# A minibinder at the surface of MazG

The target is MazG nucleotide pyrophosphohydrolase from the Terrabacteria group.

Target sequence: MSQPRPNAQPRPEALTFSDASARVDAYVSQFKEGYFPPLLLMARLSEEAGEVARVIAHENGKTPKPGEDAGDLELELADLLFVMICMANERGISLERGFARMMDKVEVRDANRWTRKDGEGA

Starting binder sequence: SPKDVFKAVREFALEQHELLLAILREAVKQNLKPPYVYEIARIYGKIAQLALDNADDESRGDVERKLAKLTRGVNRALATYARQQAAQ

Predicted starting complex, target first:
């Protein structure tokens, strides 16, 4: 007897930074090599940022070359996130903490950097 | 405009080449394992192609000149690495 699959929801149960970190670590831990060295991870960041740029060019009318897909921005951003999680895991960095600290900084320092909606407080 | 986006993409790619060459030189200096060094070189090639793919008739010569300079640097770094590997 198969288990019923969970129904997809418009907003699925939140995936935490800790969940993503653990999932990437479980995947990487299957391999003898483990995490890529920092220099290669830096090159991988550049590669994935280039894929994002490529997809944006296609969205702005650049025709894909023969045999090249137009790309999928959702997937390319996820590839970039994967590399960032690898870097964080390799160094023992908490992306949850880093994100919270970054948000605290921008919400205070840049509160009036851009046009604000009326009636919304800082 | 689309033309401004293509320009931004090719300029981004050209800036990444300087970074990738620096990363490659350091990986060679640290004598990283061959799969890692050659993967950095593959990434360089991919980003070089992104710059060329987003060049127009007006910019193509300049892009090619800048890439030729950086590619010579890559080829020298890889030649150094190959000699290191042969000596081990």
């Amino acid at each position: 007897m198969s288990q019923p699959r969970p129904n997809a929801q418009p907003r699925p149960e939140a995936l935490t930074f800790s969940d993503a970190s653990a999932r990437v670590d479980a995947y990487v831990s299957q391999f003898k090599e483990g995490y890529f060295p920092p220099l290669l991870l830096m090159a991988r960041l550049s590669e994935e940022a280039g894929e994002v740029a490529r997809v944006i060019a296609h969205e702005n009318g650049k025709t894909p070359k023969p045999g090249e897909d137009a790309g999928d921005l959702e997937l390319e951003l996820a590839d970039l996130l994967f590399v960032m999680i690898c870097m964080a895991n390799e160094r023992g960095i908490s992306l949850e903490r880093g994100f919270a600290r970054m948000m605290d900084k921008v919400e205070v320092r840049d509160a009036n950097r851009w046009t604000r909606k009326d009636g919304e407080g800082a | 405009s689309p033309k401004d986006v293509f320009k931004a993409v090719r300029e981004f790619a050209l800036e990444q080449h300087e970074l990738l060459l620096a990363i490659l030189r350091e990986a060679v200096k640290q004598n990283l394992k061959p799969p890692y060094v050659y993967e950095i070189a593959r990434i360089y090639g991919k980003i070089a192609q992104l710059a060329l793919d987003n060049a127009d008739d007006e910019s193509r010569g300049d892009v090619e000149r800048k890439l030729a300079k950086l590619t010579r640097g890559v080829n020298r770094a890889l030649a150094t690495y190959a000699r290191q590997q042969a000596a081990q």

All structures and binding effects described here are computed by a model, not measured.

## From the target's Lys62 loop along the adjoining helix

The first variant carries F6E. In helix 1 of the binder, Phe6 rests against target Ala57, Asn60 and Lys62. With this mutation, the binder is predicted to end up binding about as well as before. Glu6 keeps only Lys62, now with a salt bridge, while binder Pro2 reaches target Gly61 and binder Val5 reaches target Ala57. These gains plausibly offset the lost ring. The starting design remains the incumbent, the best design so far and the parent of the next variant.

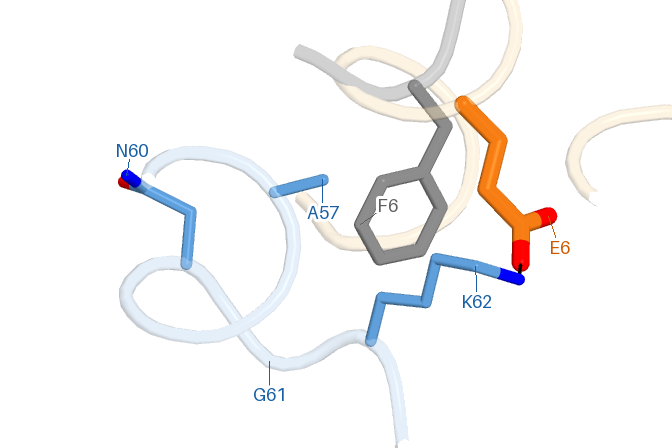
F6E, with the old side chain in gray, the new one in orange, and target Ala57, Asn60, Gly61 and Lys62 in blue. Only one of the repeated predictions is pictured each time, with dashes for its possible hydrogen bonds; the text follows the consensus of the predictions, so the two can differ.

I47L alters a residue of binder helix 2 that only grazes target Ser46, Glu47 and Gly50. In the model, this variant seems to bind more strongly than the incumbent. Leu47 settles against target Ser46, although binder Phe12 loses touch with target Ala53. Leucine lacks isoleucine's branch next to the backbone and may sit more comfortably in the helix. I47L is carried forward.

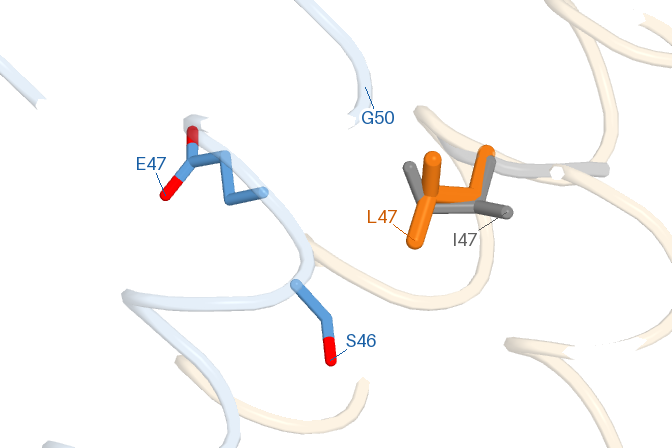
I47L beside target Ser46, Glu47 and Gly50.

I43F lies one turn earlier in helix 2, where binder Ile43 nestles among target Ala43, Arg44 and Glu47. If you make this mutation, predicted binding goes down sharply. The model cannot place the binder with confidence, so no new contacts can be read. A rigid ring is probably too bulky for the space.

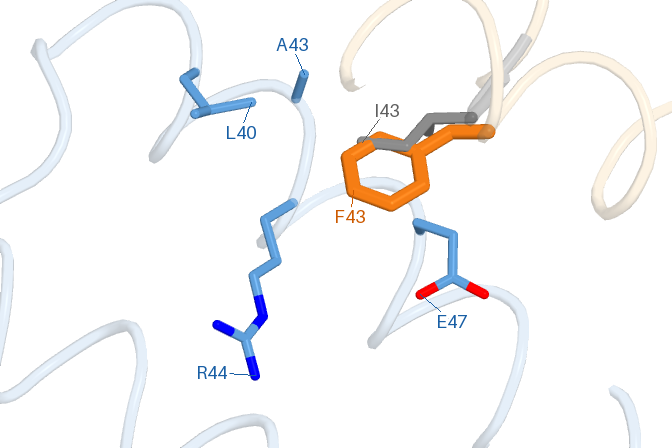
I43F with target Leu40, Ala43, Arg44 and Glu47.

In helix 1, V9Y replaces a valine that lies against target Ala53. The binder ends up with far worse predicted binding. Again no reliable pose emerges. Valine facing alanine lets two helices approach closely, and tyrosine may wedge them apart.

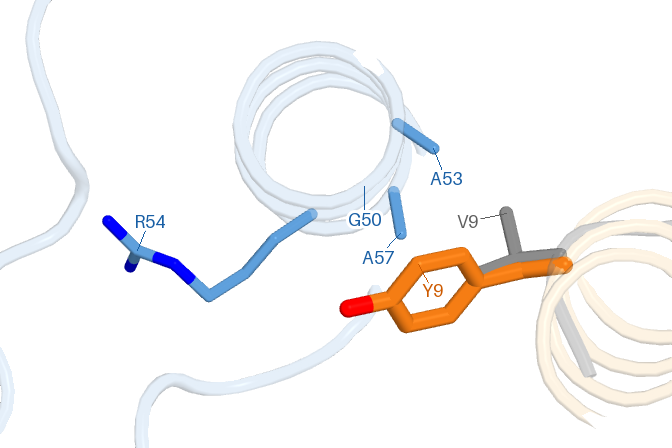
V9Y opposite target Gly50, Ala53, Arg54 and Ala57.

Y36D changes the helix 2 tyrosine that covers target Phe36, Pro37 and Leu40. This variant appears, in the prediction, to bind about as strongly as the incumbent. Asp36 retains target Pro37 and Leu40, and binder Glu39 gains a salt bridge to target Arg44, which may make up for losing Phe36. The mutation is not kept.

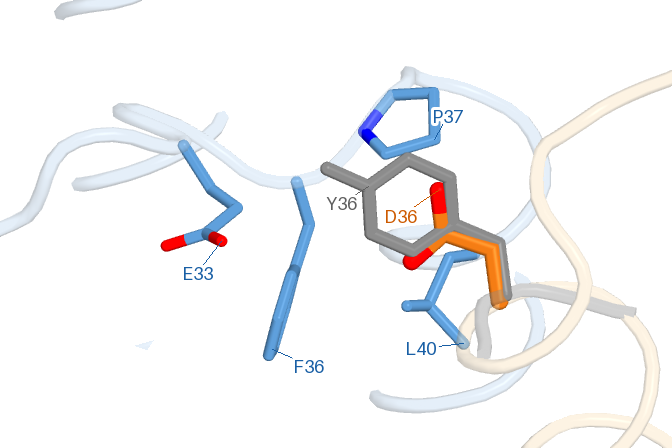
Y36D near target Glu33, Phe36, Pro37 and Leu40.

V9W returns to the binder valine facing target Ala53. With tryptophan there, computed binding falls steeply. Trp9 still touches Ala53, but binder Val5 leaves target Asn60, while helix 2 picks up contacts with target Leu40, Arg44 and Glu47. The binder seems to shift around the ring, suggesting, as tyrosine does, that room here is limited.

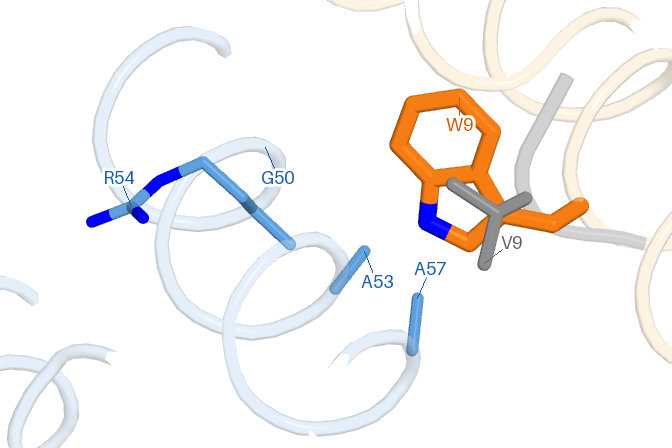
V9W opposite target Gly50, Ala53, Arg54 and Ala57.

## Binder helix 2 and the surface around target Glu47

K46N replaces a binder lysine that lies along target Glu47 and Glu51 and forms salt bridges with both. The modelled binder ends up binding worse. Asn46 offers only a hydrogen bond to Glu47. A short, neutral amide is probably a poor substitute for a long cation that reaches between carboxylates.

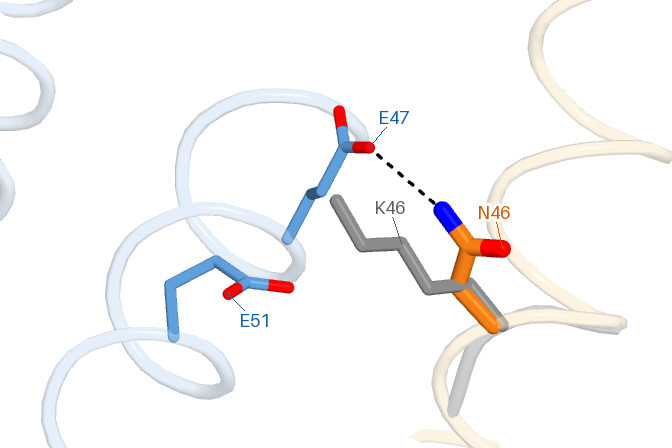
K46N with target Glu47 and Glu51.

I43N puts an amide in place of the binder isoleucine that meets target Ala43, Arg44 and Glu47. It seems from the model that this variant binds much less strongly than the incumbent. Asn43 hydrogen-bonds to Glu47 but gives up the other partners. Binder Lys46 also loses target Glu51, and binder Asn54 loses target Lys62, despite some new packing elsewhere. Together with I43F, this suggests a need for both nonpolar character and the proper size.

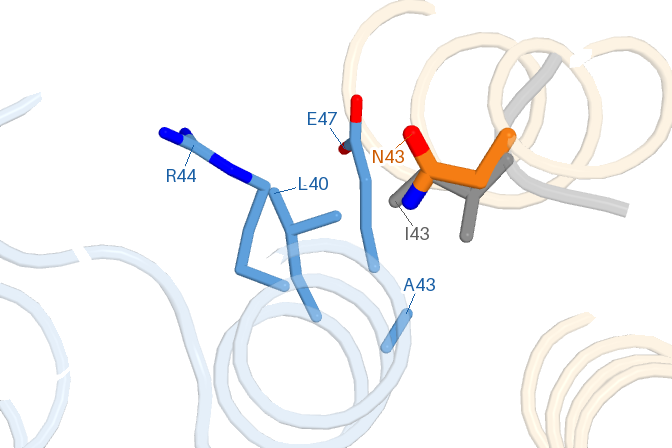
I43N with target Leu40, Ala43, Arg44 and Glu47.

I40Y changes a helix 2 residue that leans on target Ala43. If you make this substitution, expected binding goes down. Tyr40 touches target Leu39, Leu40 and Ala43 and hydrogen-bonds to the backbone of Leu40, but binder Leu32 parts from target Leu39. The ring may win its contacts at the expense of the surrounding fit.

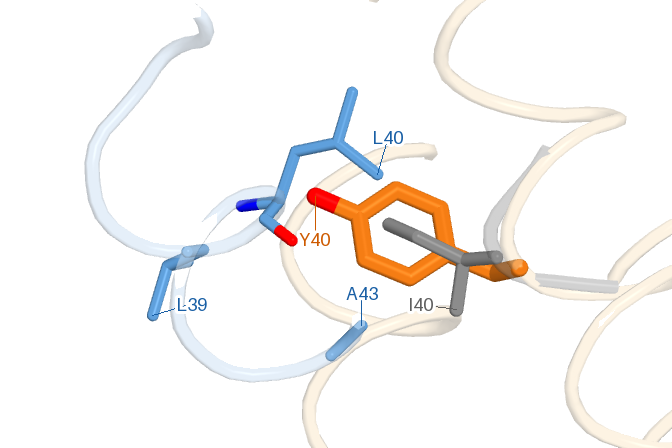
I40Y beside target Leu39, Leu40 and Ala43.

L47G removes the binder side chain that now rests on target Ser46. The binder is computed to end up binding about as well as before. Gly47 has no lasting target contact, and binder Phe12 regains target Ala53. The earlier benefit of I47L may therefore owe more to removing isoleucine than to anything leucine touches. The incumbent keeps Leu47.

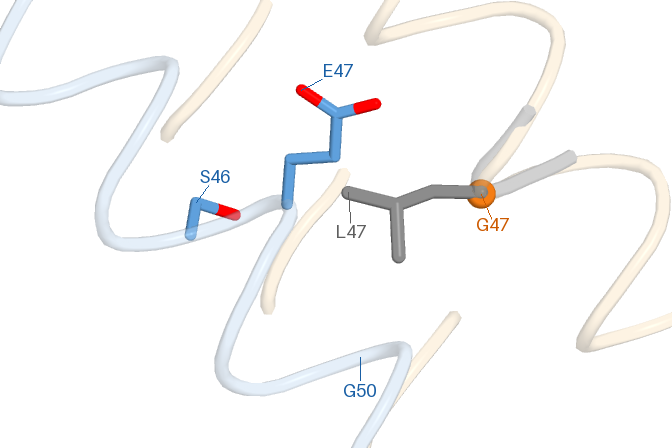
L47G beside target Ser46, Glu47 and Gly50.

Y44F takes the hydroxyl from a helix 2 tyrosine that has no regular partner on the target. The variant's predicted binding looks about as strong as the incumbent's. Phe44 likewise stays clear, although binder Leu20 gains a contact with target Ser46. The hydroxyl appears unimportant, and the incumbent stands.

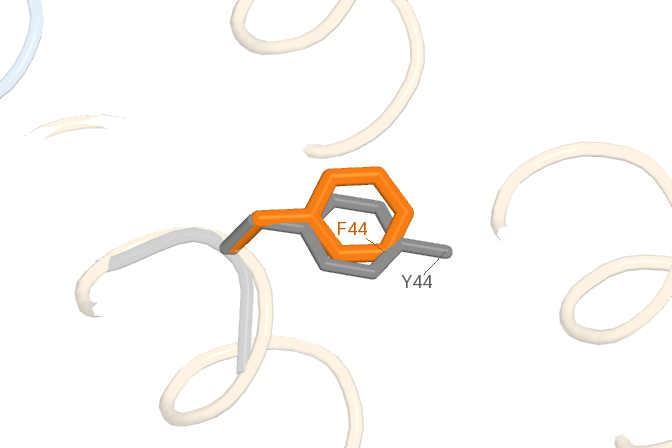
Y44F, with no target residue close enough to be drawn.

## The two ends of the interface

Near the start of helix 1, V5H replaces a valine that touches target Asn60. Make this mutation, and modelled binding declines. His5 keeps that contact and adds a hydrogen bond, and binder Glu39 pairs with target Arg44. However, binder Phe6 loses target Asn60, and the backbone hydrogen bond between binder Asp53 and target Lys62 disappears. The larger side chain may unsettle this end of the site.

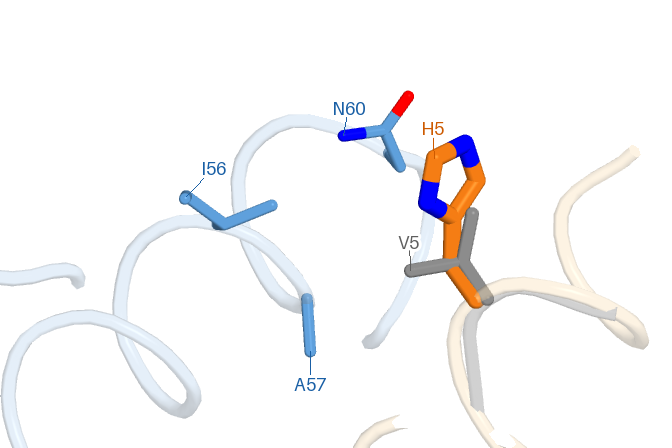
V5H near target Ile56, Ala57 and Asn60.

I40R puts a charge on the binder position next to target Ala43. In the prediction, the binder ends up binding far worse. Its placement is too uncertain to yield contacts. Arginine is long and costly to shield from water, so it probably suits this nonpolar patch even less than tyrosine does.

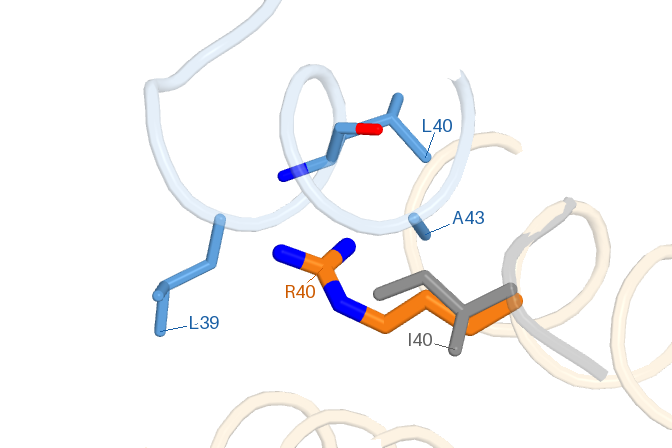
I40R beside target Leu39, Leu40 and Ala43.

A27I enlarges a helix 1 alanine that just brushes target Leu39. This variant seems, by computation, to bind less strongly than the incumbent. Ile27 finds no stable target partner, while binder Leu32 loses target Leu39 and binder Ile40 loses target Ala43. The extra bulk may displace neighbouring side chains.

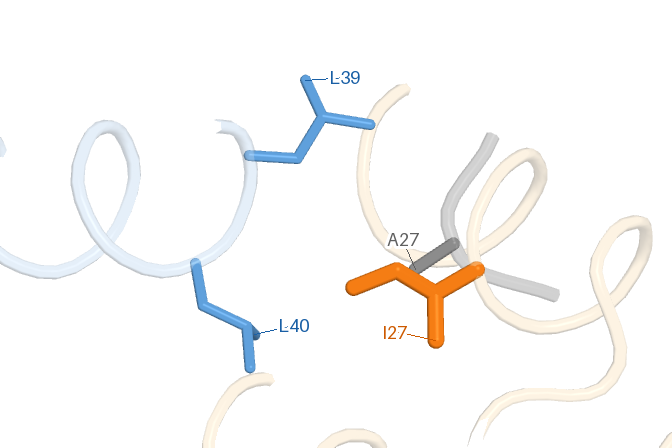
A27I near target Leu39 and Leu40.

Y36I revisits the binder tyrosine lying over target Phe36, Pro37 and Leu40. If you put isoleucine here, predicted binding drops a long way. Ile36 keeps Pro37 and Leu40, just as the tolerated aspartate does, so these contacts do not explain the difference. Branching near the backbone, or the absence of the salt bridge gained with Y36D, may contribute.

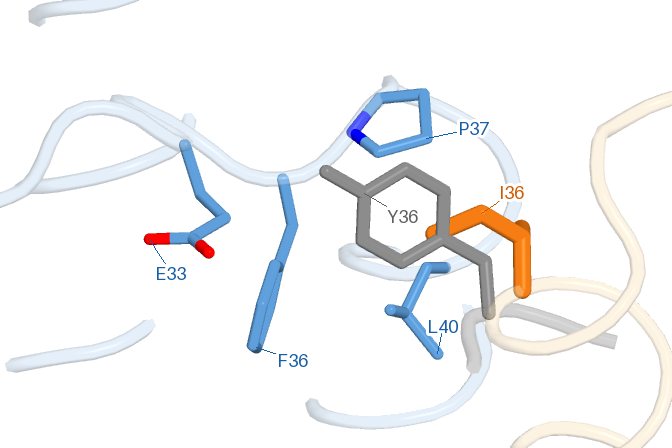
Y36I near target Glu33, Phe36, Pro37 and Leu40.

## The middle of helix 1 and the flanks of helix 2

L20R replaces the helix 1 leucine that sits on target Ala43. The binder ends up with much poorer computed binding. Arg20 trades that contact for a hydrogen bond to target Ser46, and binder Lys46 no longer lies against target Glu51, though their salt bridge survives. The new hydrogen bond probably cannot repay the cost of bringing a charge into a nonpolar seam.

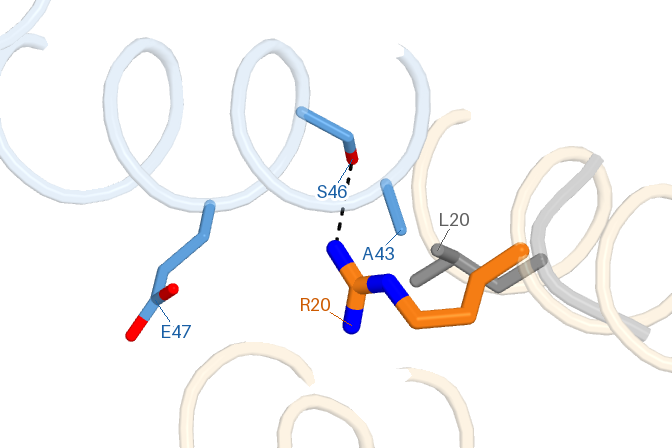
L20R with target Ala43, Ser46 and Glu47.

H17S shortens a helix 1 residue that makes no persistent contact with the target. It seems that this variant binds far more strongly than the incumbent in the model. Ser17 does not engage the target either. Binder Phe12 regains target Ala53, binder Ile40 exchanges target Ala43 for Leu40, and binder Arg42 is no longer close to the like charge of target Arg44. The effect is presumably indirect, perhaps a better seating of the helices, and these modest shifts do not fully explain its size. H17S joins I47L in the incumbent.

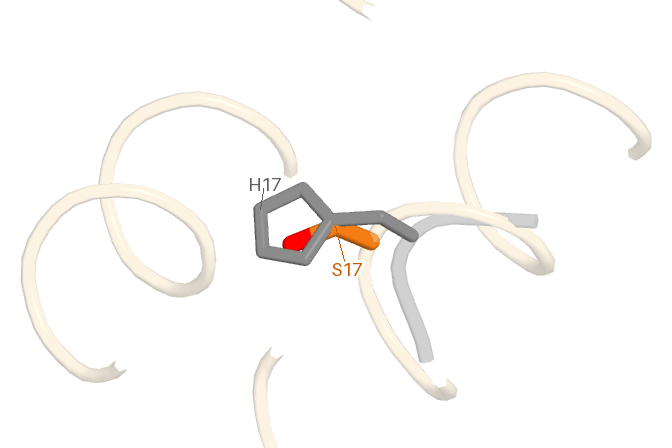
H17S, with no target residue close enough to be drawn.

N54E changes a helix 2 asparagine that rests against target Lys62. With this mutation, expected binding goes down. Glu54 forms a salt bridge with the lysine but loses the close packing. An exposed ion pair often gains little over hydration, and more negative charge may be unwelcome where binder Asp53 already lies near target Glu68.

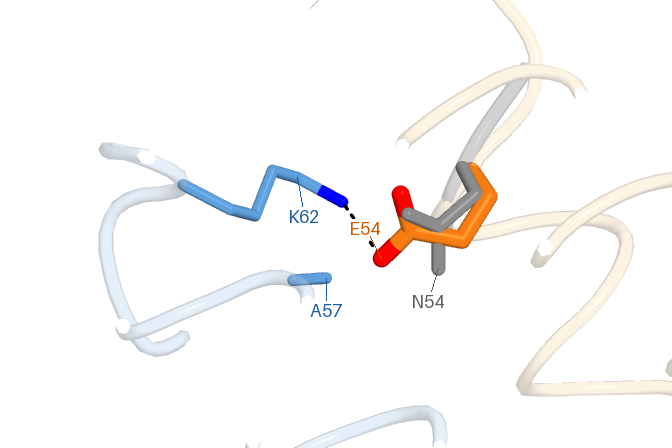
N54E with target Ala57 and Lys62.

I40Y is now made in the incumbent carrying Ser17, where binder Ile40 touches target Leu40. The binder is predicted to end up binding far worse. This time the model finds no dependable pose. Tyrosine is disfavored in both backgrounds, and the new seating may leave even less room for its ring.

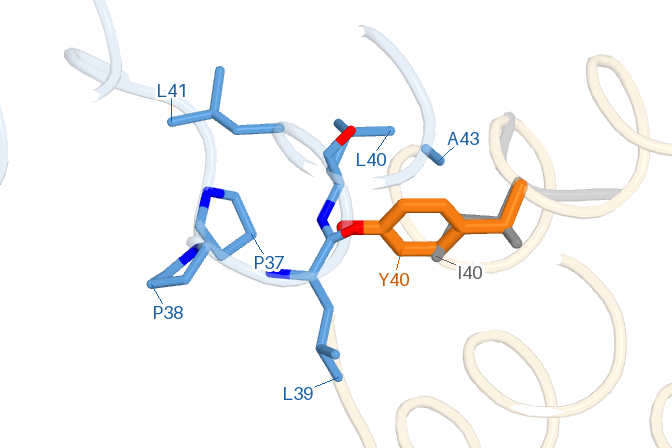
I40Y laid onto the earlier design's pose, with target Pro37, Pro38, Leu39, Leu40, Leu41 and Ala43.

## The interface as a whole

The best design carries I47L and H17S. It is predicted to bind far better than the starting design, and its interface is modelled with confidence.

Final binder sequence: SPKDVFKAVREFALEQSELLLAILREAVKQNLKPPYVYEIARIYGKLAQLALDNADDESRGDVERKLAKLTRGVNRALATYARQQAAQ

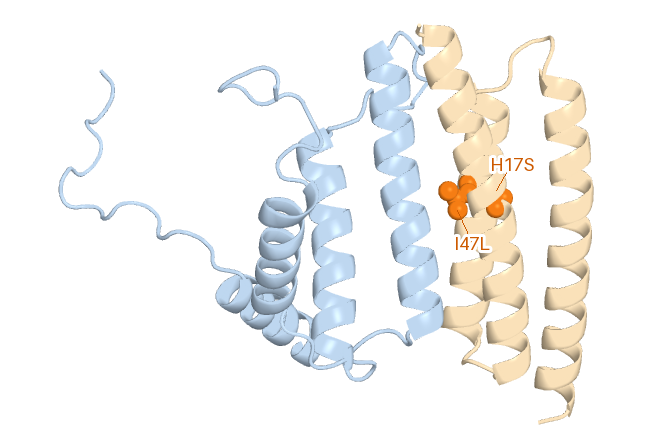
The final complex, with the target in pale blue, the binder in pale orange, and the side chains changed by H17S and I47L as orange spheres.

The predictions favor a binder that lays compact nonpolar side chains against the target's helix: Val9 on target Ala53, Leu20 and Ile43 around target Ala43, and Ile40 beside target Leu40. Every aromatic, polar or charged replacement tried at these positions lowers predicted binding, even when it adds a hydrogen bond. Alongside this seam, the model prefers a long positive side chain at binder position 46, pairing with target Glu47 and Glu51.

The edges allow more choice. Binder position 6 accepts glutamate, and position 36 accepts tyrosine or aspartate but not isoleucine. Small residues are favored at binder positions 5 and 27, and neutral asparagine over glutamate at 54.

Positions with little direct contact also matter: the predictions favor serine over histidine at binder position 17, and leucine or even glycine in place of isoleucine at 47. Above all, they argue against adding bulk or polar contacts at the cost of a close fit between the helices.